The binder covers a mostly helical surface of an anti-anti-sigma regulatory factor (an antagonist of an anti-sigma factor), where nonpolar side chains lie among polar and basic ones. It is a 63-residue minibinder that meets this surface with two helices and the loop between them. Structures and changes in binding alike come from computational prediction, not bench measurement.

Target sequence: MSSDSPFYQTAQTDGVSIVTVLDPELLKGEKETFYGLAESLAADVTSQGVVLNLANVRVFQSTMLGVMINFQKRLKEHEKGLRLCSVDSQVLRVFQLTKMDQIFDIQPNESAAIQSIQGKLGSGWLSKLRGMFGNSHGH

Starting binder sequence: EREREREESREERERRFIKYVIKFLSELIIYLSGWAADDGDEETRRLIRFLRPRRRALARELQ

This is the structural model for those sequences.
Amino acid sequence: MSSDSPFYQTAQTDGVSIVTVLDPELLKGEKETFYGLAESLAADVTSQGVVLNLANVRVFQSTMLGVMINFQKRLKEHEKGLRLCSVDSQVLRVFQLTKMDQIFDIQPNESAAIQSIQGKLGSGWLSKLRGMFGNSHGH
Amino acid sequence: EREREREESREERERRFIKYVIKFLSELIIYLSGWAADDGDEETRRLIRFLRPRRRALARELQ
């Protein structure tokens, strides 16, 4: 299966599929294009989940969210997660005001997103929990 | 003084941004509504029910 496209680039690292958006037109509602990619990645038995790298997306349109919602739904049907990463600060504000940051799991960078998908095996999550609780309750 | 003037200008920029986000939500809801009508997708309908009150809340912030 070809992973080369004028709209996106795919790679896989440690059982995690990485989709880098090259042209935001991918996210503008080419329904069948995104469905095809989502189905292919969802069916990939070597992949635990997908990281969508948005570093090249500086302007965000509402249909892009619609496409991404469907993408996440398809992955969820196959018990796979979606993580967004490298999101522009203005785009992040749109996510926050619309509460889409409660729908999507947004990580600061690609490495963090990969570890987040692997998180049931990683110690970083436990360290974050200890920090958030400030836990000395076990005294 | 100048800090108050900057704060007022920041408030005006924030109001313009919130208006943009309201328009953004309106367009998203329209897009998703067309999708839900075609596919009969209950999860998409639940998301629309979540988004409409959020748009209304943002609109109230402008008043």

Each candidate is made from, and compared with, the best design so far, called the parent sequence.

The first candidate carries Y31I, in binder helix 1, and scores level with the parent sequence. The tyrosine rests against target G66, whereas the isoleucine meets target T63, and binder W35 picks up the G66 contact. That exchange may explain why losing the ring makes little difference. Y31 stays.

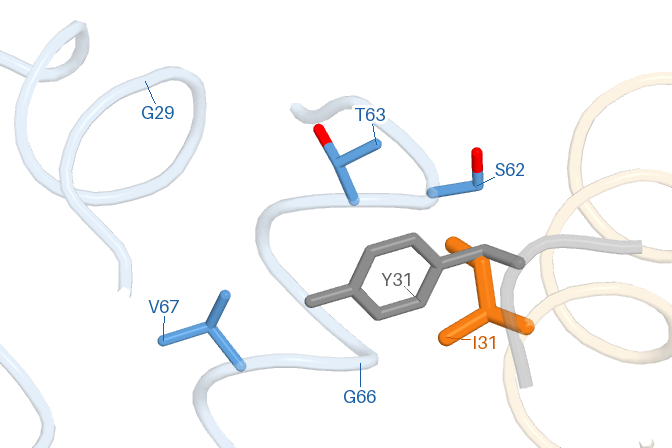
Y31I near target S62, T63 and G66, with the old side chain in gray, the new one in orange and target residues in blue. Each close-up shows one of several predicted models, with close polar atoms joined by dashes; the discussion ignores those that don't recur across predictions.

F24Q and L28I in helix 1, combined with E43H and F50Y in helix 2, score below the parent sequence. F24 lies among target F60, Q61, S62, L65, V94 and T98, and glutamine keeps only F60. I28 adds target F60 and S62 to its L65 contact, while H43 loses a marginal contact with target K76. Y50 keeps target K99, reaches I103 and hydrogen-bonds to Q102. A polar amide in the largely nonpolar site at position 24 plausibly outweighs these gains, though its effect is not isolated. None is kept.

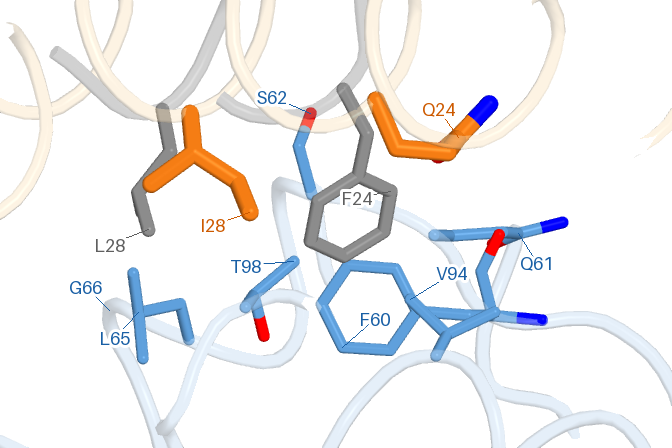
F24Q and L28I among target F60, S62, L65, V94 and T98.

For W35Q, in helix 1, the predicted effect is positive. Tryptophan lies against target N70, and glutamine only grazes it. A smaller, polar side chain may suit this polar neighbor better, but the contacts alone do not explain the gain. Q35 enters the parent sequence.

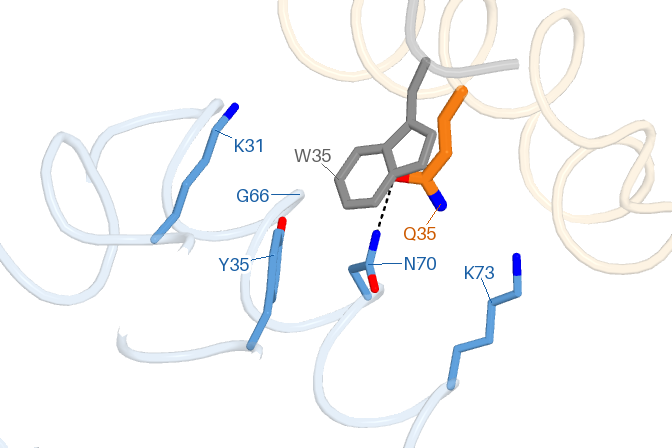
W35Q beside target G66, N70 and K73.

The next candidate combines E12Q and F17L in helix 1 with P53R and R54Q in helix 2, and scores above the parent sequence. L17 keeps target L97 but gives up the ring's contacts with R93 and V94. Q54, like the arginine, hydrogen-bonds to the backbone of target L97 and lies against T98 and K99. Positions 12 and 53 have no consistent target contact before or after. Removing proline may steady helix 2, and removing a positive charge beside target K99 may ease repulsion, but the contributions cannot be separated. All four carry forward.

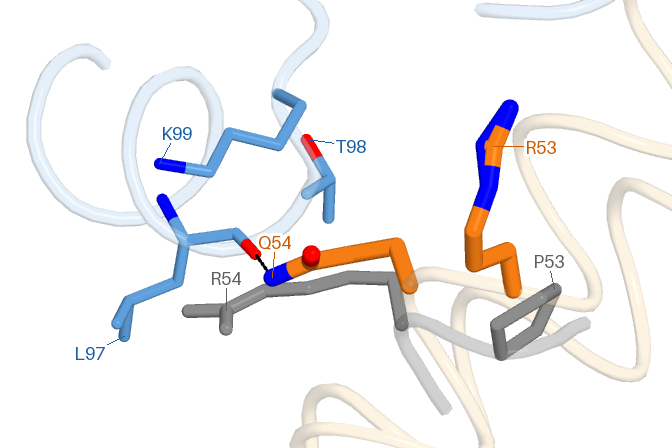
R54Q and P53R, shown with target L97, T98 and K99.

With L17I, F24V and L32K in helix 1 and D39P in the connecting loop, the predicted effect is strongly negative. The binder cannot be placed reliably, so only the old contacts can be read: L17 on target L97, F24 in the site around target L65 and V94, L32 on target I69, and D39 just reaching target K73. Shrinking residue 24, putting a charge against an isoleucine and constraining the loop could each contribute. The parent sequence stands.

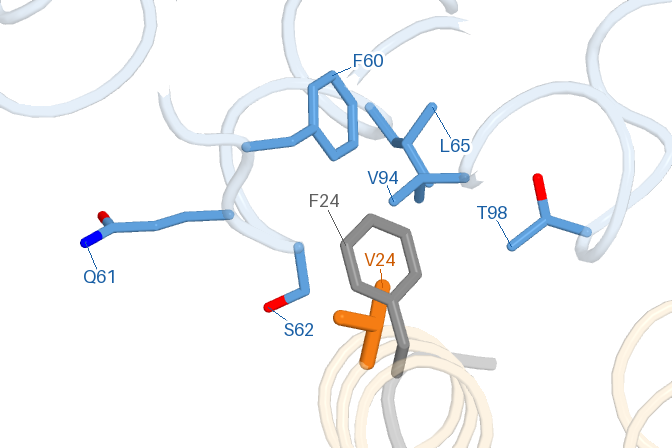
F24V, shown with target F60, S62, L65, V94 and T98.

L17D, F24L and E27Q in helix 1, together with F50M in helix 2, score above the parent sequence. D17 trades nonpolar contact with target L97 for a salt bridge to R93. L24 retains target Q61, S62 and L65 while letting go of V94 and T98, so an aromatic ring is not required here. Q27 preserves the hydrogen bond to target S62, and the flexible M50 reaches target I103 as well as K99. No single substitution can take the credit, and all four are adopted.

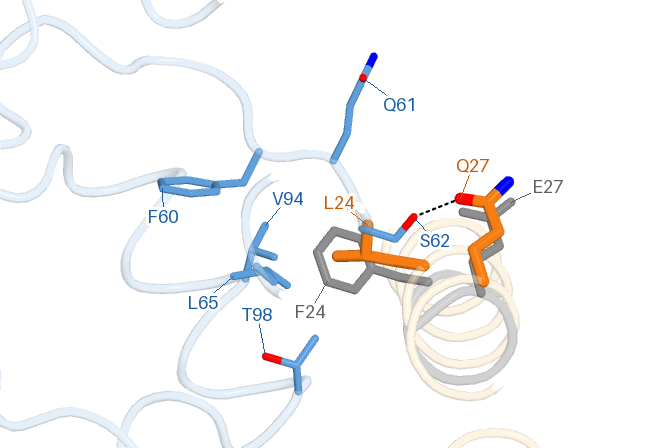
F24L and E27Q near target Q61, S62, L65, V94 and T98.

Q27N alone leaves the prediction essentially unchanged. Asparagine is one methylene shorter than glutamine, and the hydrogen bond to target S62 fades to a glancing contact. That bond therefore appears to contribute little. The parent sequence keeps Q27.

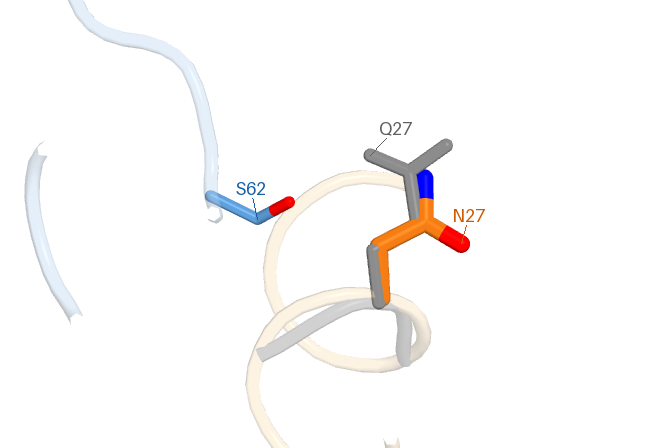
Q27N beside target S62.

Pairing R2F, near the binder's N terminus, with D17L in helix 1 has a positive predicted effect. Residue 2 makes no lasting contact with the target in either form. L17 gives up the salt bridge but lies against both target R93 and L97. Arginine has a hydrocarbon stretch below its charged tip, so a leucine touching both residues may be worth more than an exposed ion pair, although an indirect effect of R2F is not excluded. Both are carried forward. A substitution adopted within a successful group, as L17D is earlier, need not be helpful itself.

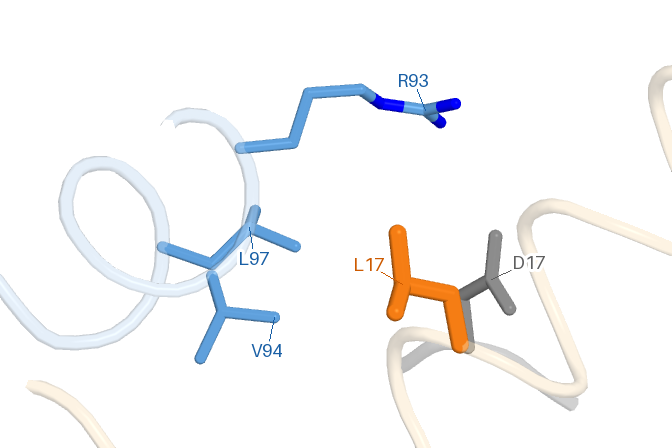
D17L near target R93, V94 and L97.

Q27E restores the starting glutamate and scores about even with the parent sequence. Both side chains hydrogen-bond to target S62, and the glutamate also sits snugly against it. A serine hydroxyl can partner either an amide or a carboxylate, which fits the apparent indifference to charge. Q27 remains.

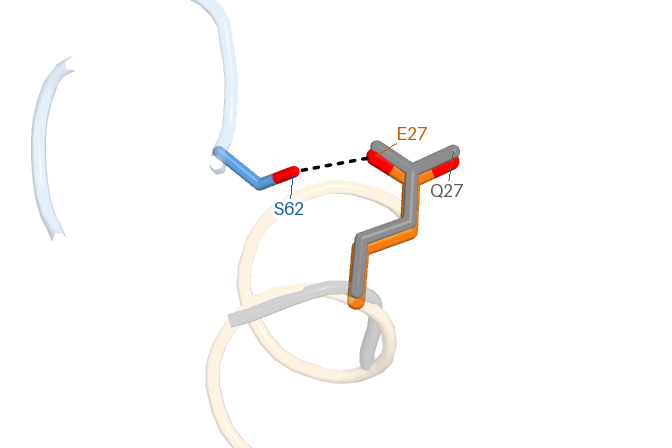
Q27E next to target S62.

A candidate with L17I, Y20P and Y31R in helix 1 and L58A in helix 2 scores far below the parent sequence. I17 keeps target R93 but loses L97. P20 loses the tyrosine's hydrogen bond to the backbone of target F60, and proline may also distort the helix. R31 leaves target G66 to contact and hydrogen-bond with T63, bringing its positive charge close to that of target K31. A58 drops a faint contact with target L97, and binder Q54 loses its bond to the L97 backbone. Any of these could matter, and the set is discarded.

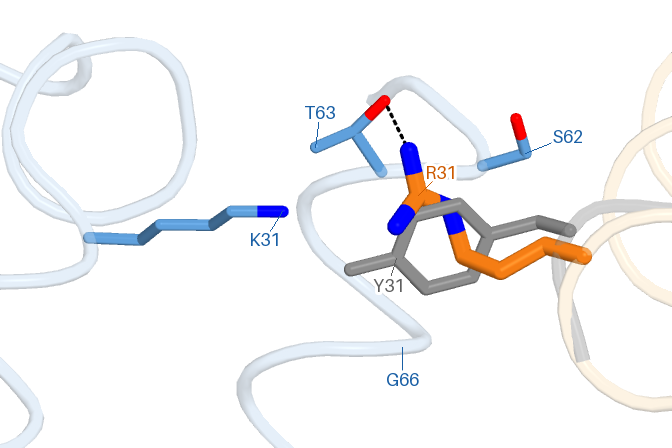
Y31R near target K31, T63 and G66, with the old binder laid onto the new pose.

The predicted effect of L25F, Q27N and L32E in helix 1, plus L47Q in helix 2, is strongly negative. No dependable bound arrangement emerges. In the parent sequence, L25 sits on target T98, Q27 bonds to target S62, and L32 and L47 both cover target I69, with L47 also reaching I103. Since Q27N is neutral alone, suspicion falls on the bulkier residue 25 and on the two polar replacements around a nonpolar patch. None carries forward.

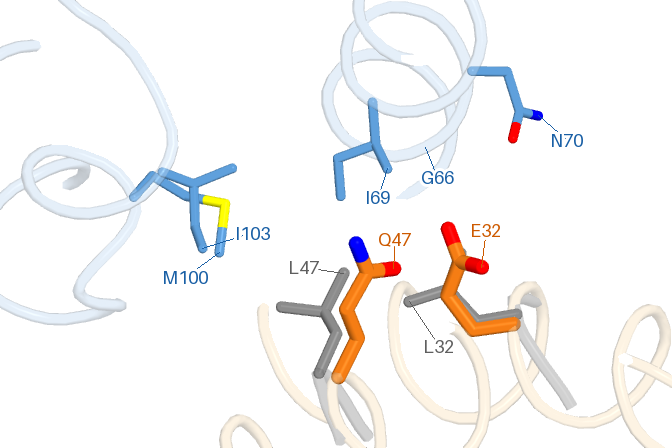
L47Q and L32E near target I69, M100 and I103, with the variant laid onto the earlier design's pose.

Q35T in helix 1, with T44I, M50T and Q54L in helix 2, scores well below the parent sequence, a large drop. T35 only brushes target N70, to which Q35 is hydrogen-bonded in the current parent. Residue 44 swaps a slight contact with target K73 for one with I69. The short T50 no longer reaches target K99 or I103. L54 lies against target T98 and K99, but its side chain cannot hydrogen-bond to the L97 backbone. The lost polar bonds and lost packing may share the cost. The parent sequence is unchanged.

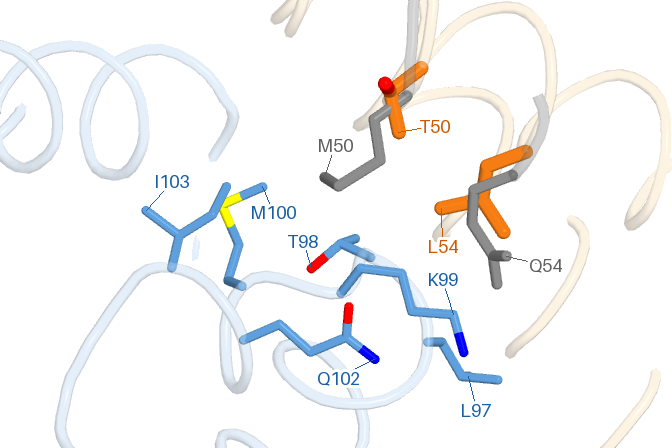
Q54L and M50T near target L97, T98, K99 and I103.

For D41P in the loop and Q54M in helix 2, the predicted effect is large and negative. The binder's placement becomes too uncertain to assign new contacts. Proline cannot form the salt bridge that D41 makes with target K73, and methionine lacks the side-chain donor that Q54 can offer the backbone of target L97. Either loss, or an altered loop shape, could be responsible. Neither substitution is kept.

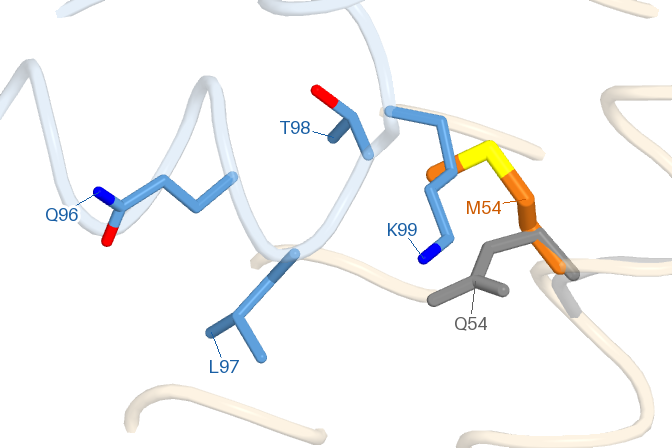
Q54M near target L97, T98 and K99, with the variant laid onto the earlier design's pose.

Y31D, in helix 1, scores on a par with the parent sequence. The ring's contact with target G66 gives way to light contacts with S62 and T63, and binder Q35 loses its hydrogen bond to target N70. Together with Y31I, this suggests that position 31 is permissive, and it hints that the N70 bond is dispensable. Y31 is retained.

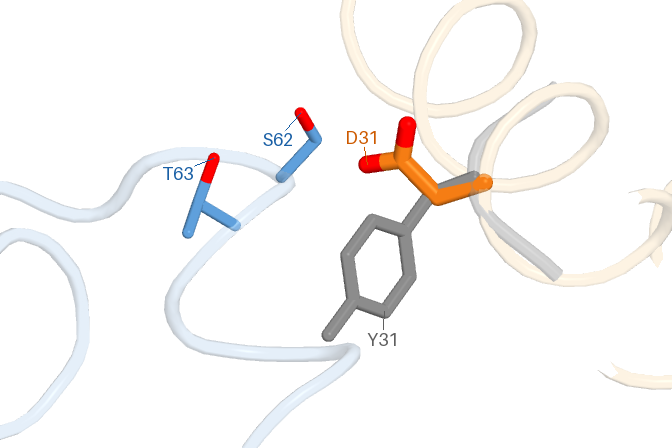
Y31D beside target S62 and T63, with the old binder laid onto the new pose.

Combining E1S at the N terminus with Q27E has a neutral predicted effect. Neither version of residue 1 engages the target consistently, and E27 maintains the hydrogen bond to target S62. The result agrees with Q27E alone, and neither substitution is adopted.

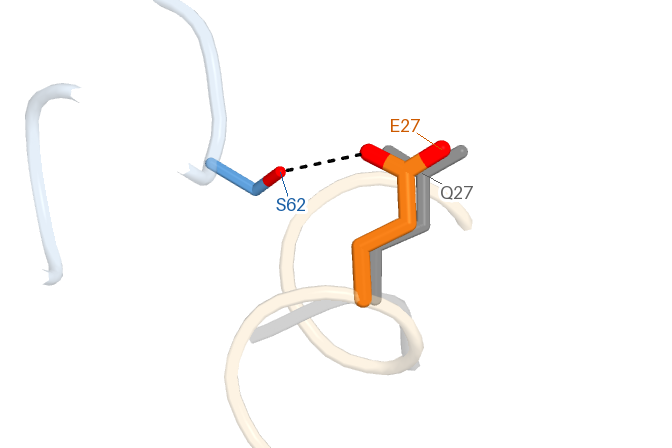
Q27E, shown with target S62.

E43D, in helix 2, scores about the same as the parent sequence. The glutamate forms a salt bridge with target K76, which the shorter aspartate does not sustain. Water competes well for exposed charges, which may be why this ion pair seems to count for little. E43 stays.

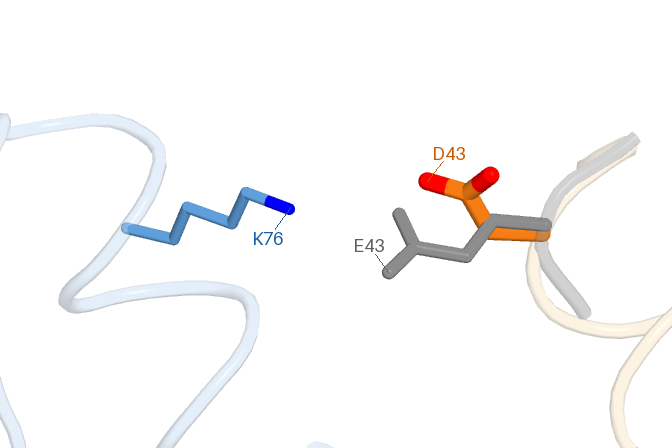
E43D, shown with target K76.

V21M, Y31H and L32K in helix 1, with L58I in helix 2, score far below the parent sequence. The prediction gives no trustworthy placement of the binder. Beforehand, V21 fits against target L97 and T98, Y31 meets target G66, L32 covers target I69, and L58 skims target L97. Methionine may crowd the valine's site, and lysine is again a poor chemical match for an isoleucine, but neither is tested alone. The set is not kept.

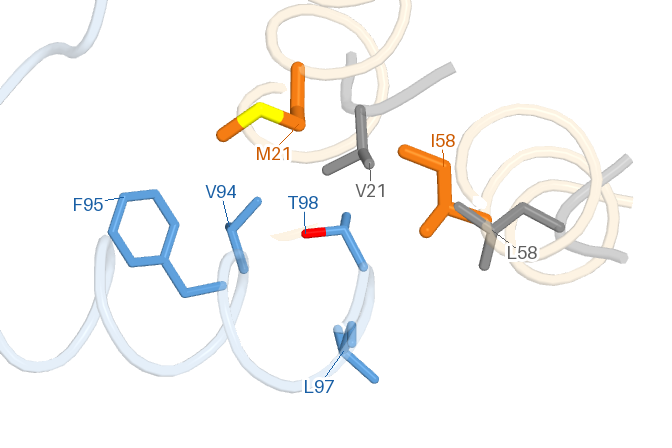
V21M and L58I, shown with target V94, F95, L97 and T98.

The best design overall is the parent sequence established by R2F and D17L. It scores far above the start, and its interface is predicted with confidence. Its net substitutions are R2F, E12Q, F17L, F24L, E27Q, W35Q, F50M, P53R and R54Q.

Final binder sequence: EFEREREESREQRERRLIKYVIKLLSQLIIYLSGQAADDGDEETRRLIRMLRRQRRALARELQ

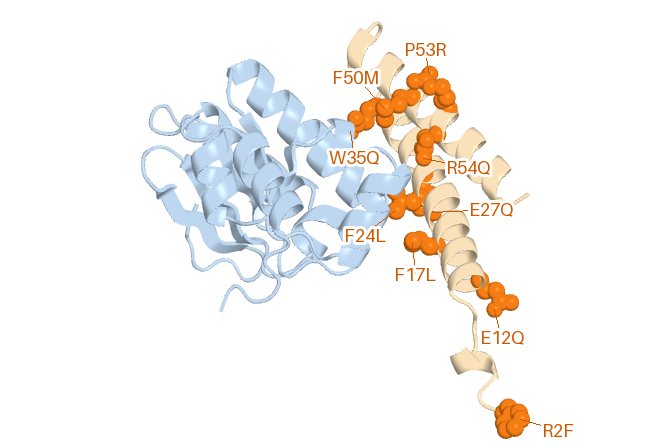
The whole final complex, with the target in pale blue, the binder in pale orange and side chains that differ from the start as orange spheres.

Against this target, the predictions favor a binder face built from medium-sized nonpolar side chains. Binder L17, V21 and L25 cover target R93, L97 and T98. Binder L24 and L28 meet target L65, while L28, L32 and L47 gather around target I69, and binder M50 extends the patch to target K99 and I103. Around this core, the favored design hydrogen-bonds to the target backbone, from Y20 to target F60 and from Q54 to target L97. Position 54 appears to want a hydrogen-bond donor, and position 35 favors glutamine over tryptophan, the only gain traced to a single substitution.

The binder's edges allow more freedom. Position 27 accepts glutamine, glutamate or asparagine, position 31 accepts tyrosine, isoleucine or aspartate, and position 43 accepts either acid.

What to avoid is inferred from grouped substitutions and is less certain. Every candidate with a charge at binder position 32 loses its reliable placement. The predictions also disfavor candidates with glutamine or valine at 24, glutamine at 47, threonine at 50, a nonpolar residue at 54, arginine at 31 near target K31, or proline in helix 1 or the connecting loop. Predicted binding is best when the nonpolar face and the hydrogen bonds to the target backbone are preserved together.